A tyrosine on a loop marks one part of this site on the addiction module toxin RelE from the Patescibacteria group. The rest includes strands carrying two isoleucines, along with histidines and many positively charged side chains.

The target, possibly one domain of the protein: MKVILTKHAEEKLKRKDIKKFKITKRKLRKFLENPRSRSKTKYGNFAVVDQIDQEHDVRIIYDIIEVGIKVITFHIARKQRYK

The starting design, a 94-residue minibinder: DLRRRFEAETDPEKKIRIIEELLELIERALEAGADQETIDRLAAEAFRMVRKLGEQSRDRAERAKEPFYAIVSSAPPGQRAIAERAFDKAKAAQ

Computed backbone of the complex, before any changes:
């Protein structure tokens, strides 16, 4: 399965606040191949959520296209945890 | 000011880049917990820019709009409803 990134997603991977999580295109593909959670958004995109480390999750927004999967954007958020 | 830069710009490809800057601002504002009024205003501006670009090039306006709902859908759980309401309202106002 081919995974491509939009220009927006590629530029986001290069942001300093994102690079520290060491997320690569290869890692995004692995999340998409074996998702912990998969859903369809209100607007017809697909979303995958998975754990990137003990404190953070990633939510990946993508479309299915003829040649494979197009990752449009993603978001890294802290997990909500009690002490 | 992104609005002033957009109004002064004549090249449709450069206008797309200005719209992308606004989308990045919206994304960061959502991540920072911005309120409904702030996101409403930014979303309205984003759709206004797309509409004006569409007067020059329908194809480019459609391309510029492609990431809008993905960015809304990527919002943190508490902010997603805010983003959805803002973008749905702004679209309906066109």
């Amino acid at each position: 399965m081919k995974v491509i990134l939009t220009k927006h997603a590629e530029e986001k991977l290069k942001r300093k606040d994102i690079k520290k999580f060491k997320i690569t295109k290869r890692k995004l593909r692995k999340f998409l191949e074996n998702p912990r959670s998969r859903s369809k958004t209100k607007y017809g995109n697909f979303a995958v959520v998975d754990q990137i480390d003990q404190e953070h999750d990633v939510r990946i927004i993508y479309d299915i296209i003829e040649v494979g999967i197009k990752v449009i954007t993603f978001h890294i958020a802290r997990k909500q945890r009690y002490k | 000011d992104l609005r002033r830069r957009f109004e002064a710009e004549t090249d449709p490809e450069k206008k797309i880049r200005i719209i992308e800057e606004l989308l990045e601002l919206i994304e960061r504002a959502l991540e920072a917990g911005a309120d409904q009024e702030t996101i409403d205003r930014l979303a309205a501006e984003a759709f206004r820019m797309v509409r004006k670009l569409g007067e020059q090039s329908r194809d480019r306006a459609e391309r510029a709009k492609e990431p809008f709902y993905a960015i809304v859908s990527s919002a943190p759980p508490g902010q997603r409803a805010i983003a959805e309401r803002a973008f749905d309202k702004a679209k309906a106002a066109q």

All structures and binding effects described here were computed, not measured.

## Candidate 1: E27H and E66W

With E27H and E66W, the binder was predicted to rank below the starting design. E27, on its helix 2, had hydrogen-bonded to the target's H8 and T73 and formed a salt bridge with K12. E66, on helix 4, had paired with target K70. The candidate could not be placed reliably, perhaps because both acids were gone, and the edits were dropped.

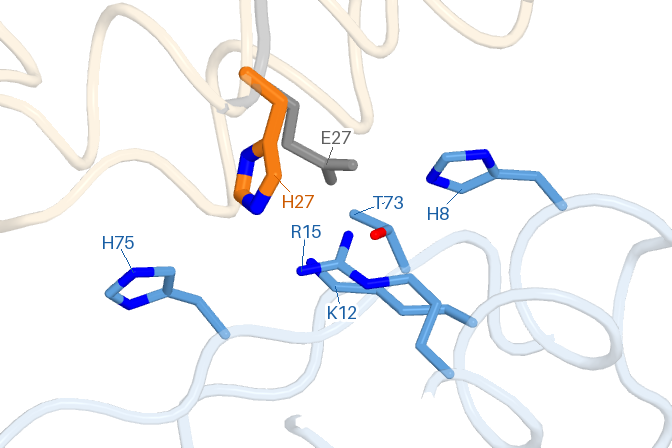
E27H laid onto the earlier pose, with the old side chain gray, the new one orange, and target H8, K12 and T73 blue. The close-ups each come from a single predicted structure, whose polar contacts are dashed; only those that persist from model to model count as bonds in the text.

## Candidate 2: S74A

Engineering S74A into helix 4 gave the target a tighter predicted partner. Serine had only grazed the target's R59, I61, T73 and H75, whereas alanine settled against I61. A methyl group probably suited that greasy neighbor better than a hydroxyl. The edit was kept.

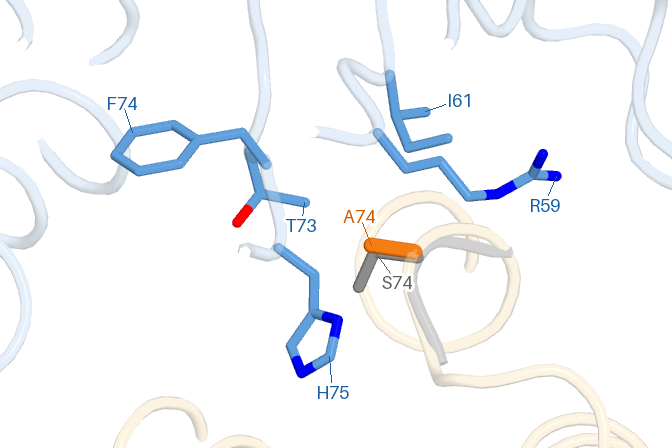
S74A beside target R59, I61, T73 and H75.

## Candidate 3: Y69K

Predicted affinity after Y69K turned out far lower than for the best design so far. The binder's tyrosine, on helix 4, had rested against target Y43. Lysine left no dependable pose, suggesting that a flexible, charged chain could not replace the ring. Tyrosine stayed.

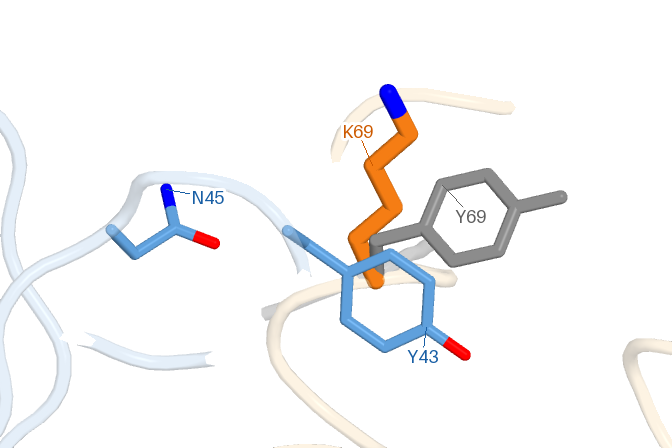
Y69K near target Y43 and N45.

## Candidate 4: E20D and V72L

Checked in silico, E20D with V72L looked like a large downgrade and was discarded. Binder E20 had hydrogen-bonded to target H8, and binder V72 had touched target Y43. The new placement was uncertain. The shorter acid may have fallen out of reach, or leucine may have crowded the tyrosine.

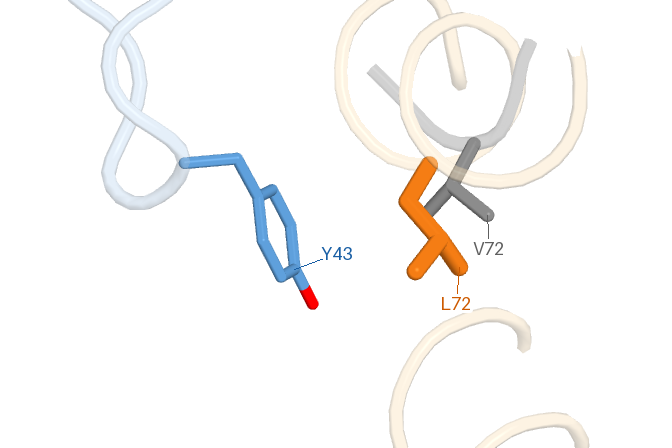
V72L next to target Y43.

## Candidate 5: E27M and E31T

E27M and E31T, both on helix 2, badly undermined the modelled interaction. Both glutamates had formed salt bridges with target K12, and E31 had also paired with the target's R15 and leaned on its H75. Losing two acids beside this positive patch may explain why no convincing pose emerged. Neither edit was kept.

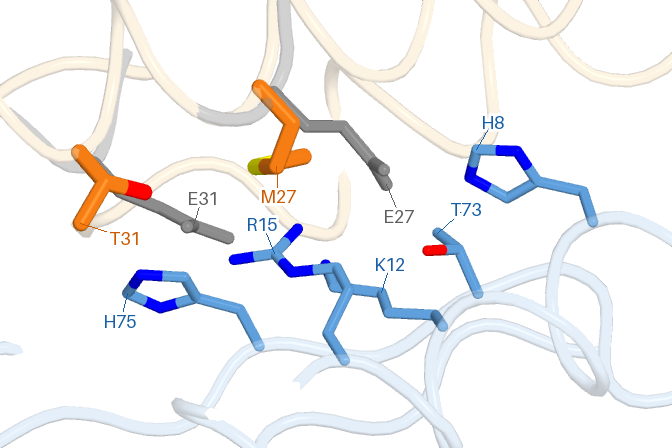
E27M and E31T laid onto the earlier pose, with target K12, R15 and H75.

## Candidate 6: E27K and E66Q

With E27K and E66Q, the binder was predicted to rank far below the best design so far. The edits removed the acids that had paired with target K12 and K70, and the new lysine probably faced repulsion from K12. The binding arrangement was unresolved, and both edits were rejected.

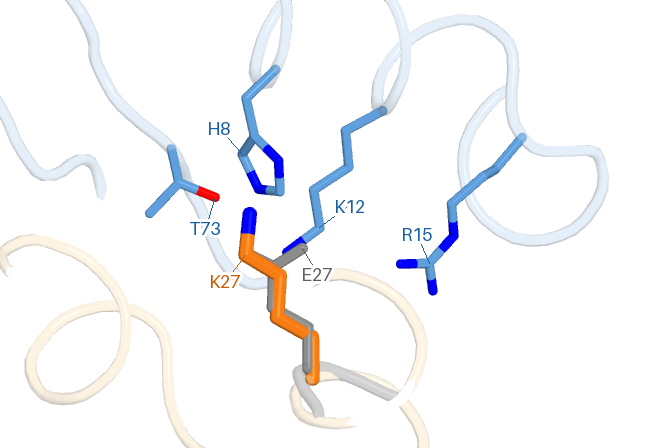
E27K laid onto the earlier pose, near target H8, K12 and R15.

## Candidate 7: E27D and P67T

Building in E27D and P67T made a tighter predicted partner, and both were carried forward. Aspartate kept the salt bridge to target K12 but gave up the hydrogen bonds to H8 and T73. On helix 4, proline had just brushed target I72, while threonine lay against H8. Binder E66 and F87 also gained contacts with target I72 and Y43, respectively. Either edit could have driven the gain.

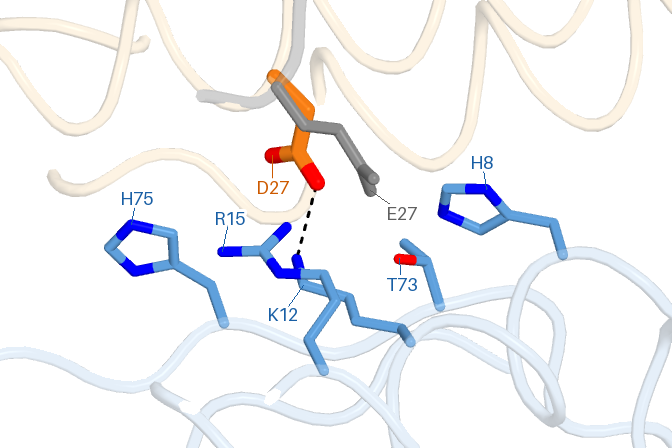
E27D among target H8, K12, R15 and T73.

## Candidate 8: R28K

Computed affinity after R28K came out about the same. On helix 2, lysine lost arginine's direct contact with target R15 but still held a positive charge near it, so the electrostatics probably changed little. Arginine remained.

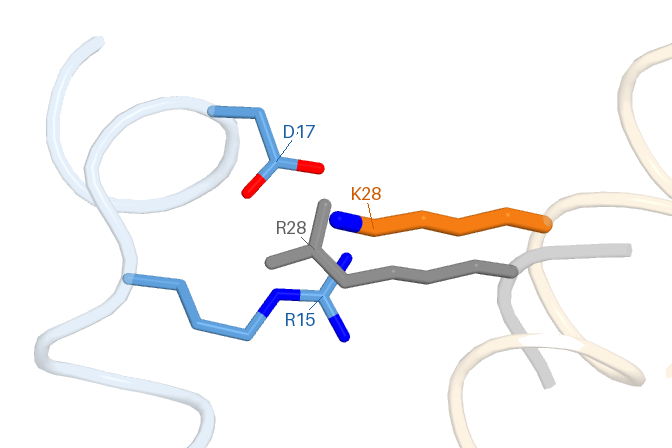
R28K beside target R15 and D17.

## Candidate 9: R17D and A70W

In silico, R17D with A70W looked like a major step down and was set aside. Binder R17 had sat near target K7, where an acid might seem welcome. Binder A70, however, had fitted against the target's I61, I72 and T73. Tryptophan's bulk was the likelier reason that no reliable pose appeared, though it was not tested alone.

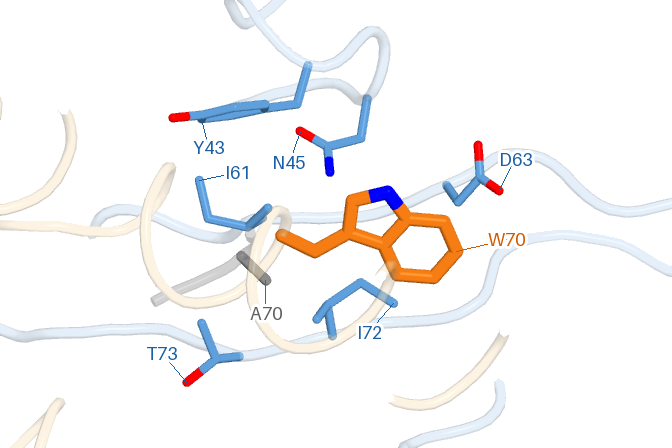
A70W with target Y43, I61, I72 and T73.

## Candidate 10: A70G

A70G greatly reinforced the predicted interaction and was adopted. Glycine only skimmed the target's I61, I72 and T73, where alanine had made fuller contact, so the contacts alone did not explain the gain. Removing the methyl group may have let helix 4 sit more comfortably on the strands.

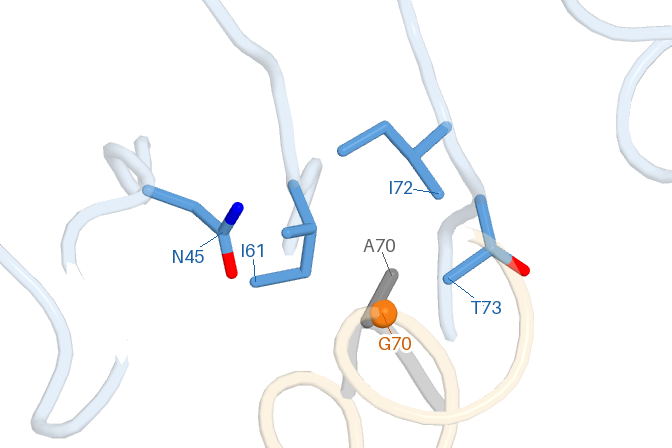
A70G facing target I61, I72 and T73.

## Candidate 11: S73N

With S73N on helix 4, the binder fell below the best design so far in the predictions. Asparagine preserved serine's contacts with target T41 and I61 and the backbone hydrogen bond to R59, and added hydrogen bonds to T41 and N45. Nothing there accounted for the loss, although burying a larger polar group can cost more than its bonds repay. Serine stayed.

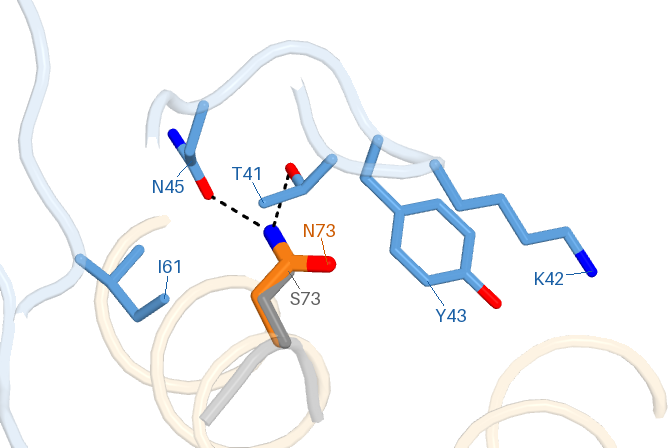
S73N near target T41, N45 and I61.

## Candidate 12: R63E and F87V

Once R63E and F87V were introduced, the target had a tighter modelled partner, and both were kept. Position 63 on helix 4 had no lasting target contact before or after. On helix 5, valine touched target Y43 as phenylalanine had. Binder E31 lost its contact with target H75, and binder D88 its hydrogen bond to Y43, leaving the improvement unexplained.

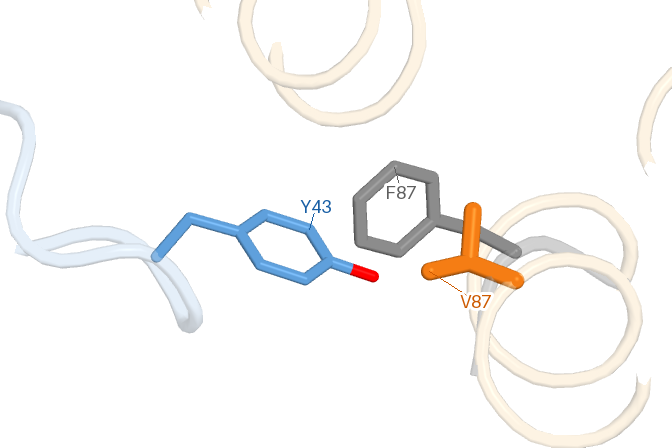
F87V beside target Y43.

## Candidate 13: E24L and V72Q

Expected affinity following E24L and V72Q was far lower, so both were dropped. On helix 2, leucine traded a salt bridge with target R15 for contact with H8. Glutamine still met target Y43, but put a polar group where valine had been greasy. Either change could have been costly.

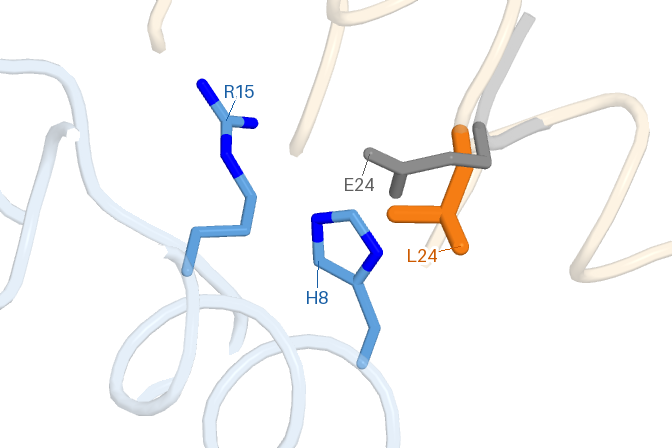
E24L with target H8 and R15.

## Candidate 14: A74V

Checked computationally, A74V looked like a wash. Alanine had rested on target I61, while valine also reached R59, T73, F74 and H75. Touching more of the target brought no clear benefit, suggesting that a small nonpolar group was enough. Alanine was retained.

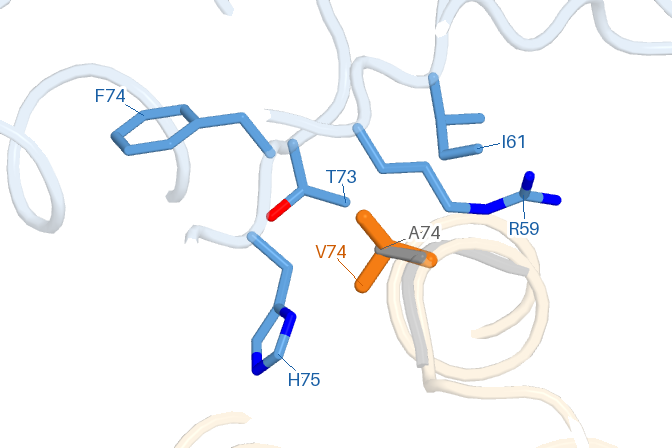
A74V among target R59, I61, T73, F74 and H75.

## Candidate 15: R80E

R80E on helix 5 severely weakened the computed interaction and was rejected. Arginine had sat near the like charge of target R59, but glutamate formed no salt bridge there, or any other steady contact. Binder E84 also came away from target Y43, so the charge reversal may have disturbed how the helix sat.

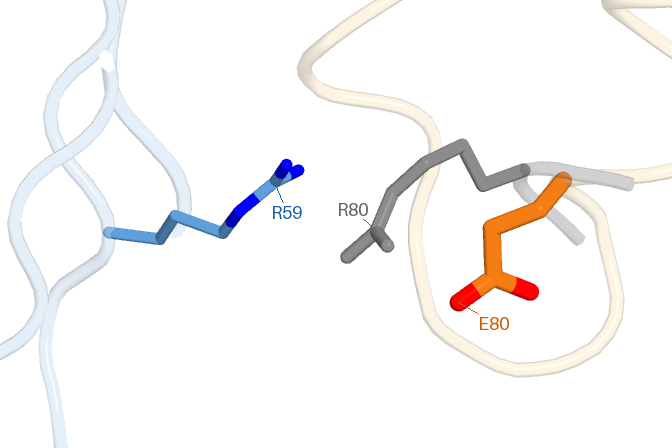
R80E near target R59.

## Candidate 16: T67S

With T67S, the binder's predicted rank dropped far below the best design so far. Threonine had pressed against target H8, whereas serine made only glancing contact with H8 and I72. Threonine's extra methyl group apparently mattered, and it stayed.

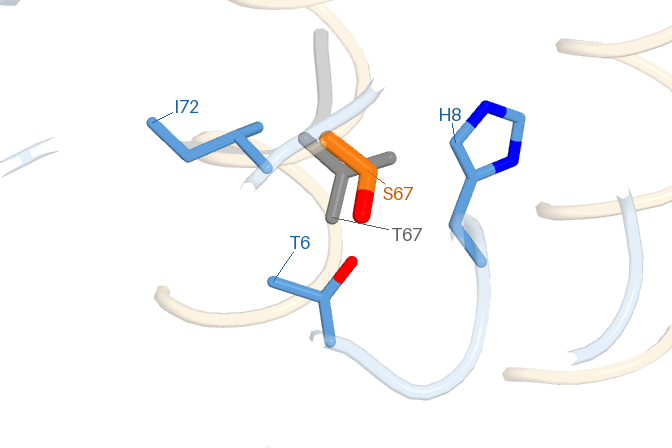
T67S beside target T6, H8 and I72.

## Candidate 17: D88K

Putting D88K into helix 5 made a far looser predicted partner. Aspartate had formed a salt bridge with target K42, while lysine found no stable contact and was probably repelled. Binder P76 and V87 also lost their hold on target H75 and Y43, respectively. The edit was discarded.

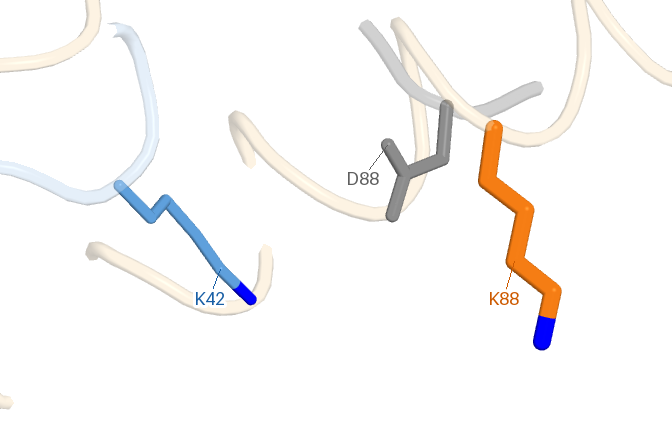
D88K near target K42.

## Candidate 18: T67A and I71V

Modelled affinity after T67A and I71V, both on helix 4, turned out far lower. Alanine lost threonine's contact with target H8, while valine kept isoleucine's contact with H8 and added T73. Binder E66 also slipped off target I72. The earlier serine result pointed toward position 67, though I71V may have contributed. Neither edit was kept.

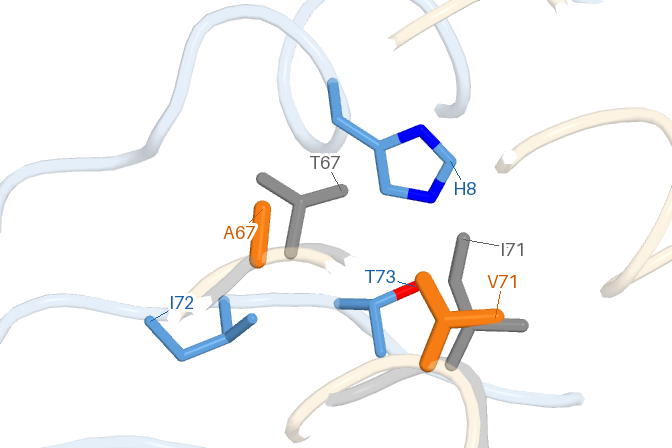
T67A and I71V with target H8, I72 and T73.

## The best design

Candidate 12 was the best overall, with far better predicted binding than the start and a confidently modelled interface. It carried E27D, R63E, P67T, A70G, S74A and F87V.

Its sequence: DLRRRFEAETDPEKKIRIIEELLELIDRALEAGADQETIDRLAAEAFRMVRKLGEQSRDRAEEAKETFYGIVSAAPPGQRAIAERAVDKAKAAQ

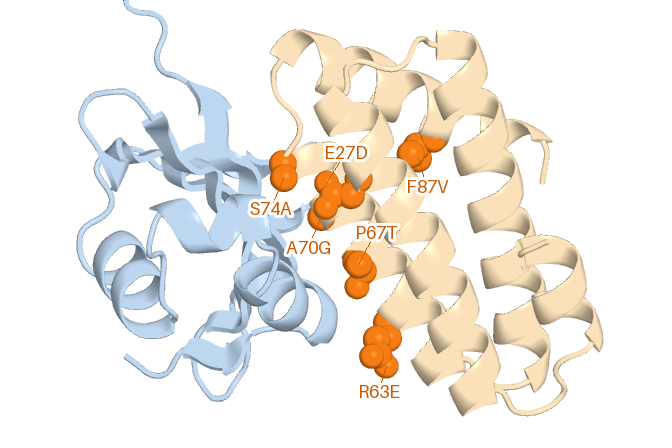
The final complex, with the target pale blue, the binder pale orange, and side chains that differ from the start as orange spheres.

## What this target wants

The predictions favored a binder whose helix 4 presented small side chains to the target's strands: glycine at 70, serine at 73, and alanine or valine at 74. Around them, they favored threonine at 67 against target H8 and tyrosine at 69 against target Y43, which the binder's V72, E84 and V87 also touched.

They also favored acids facing the target's positive charges: binder positions 24, 27 and 31 toward K12 and R15, 66 toward K70, and 88 toward K42. Only position 88 was tested alone, so the case for the others was less direct.

The changes to avoid, by these predictions, were removing those acids, replacing the ring at 69 with lysine, trimming threonine 67, and probably adding bulk at 70. Arginine at 80 was best left in place despite its like-charged neighbor, and extra contacts or hydrogen bonds did not by themselves mean tighter predicted binding.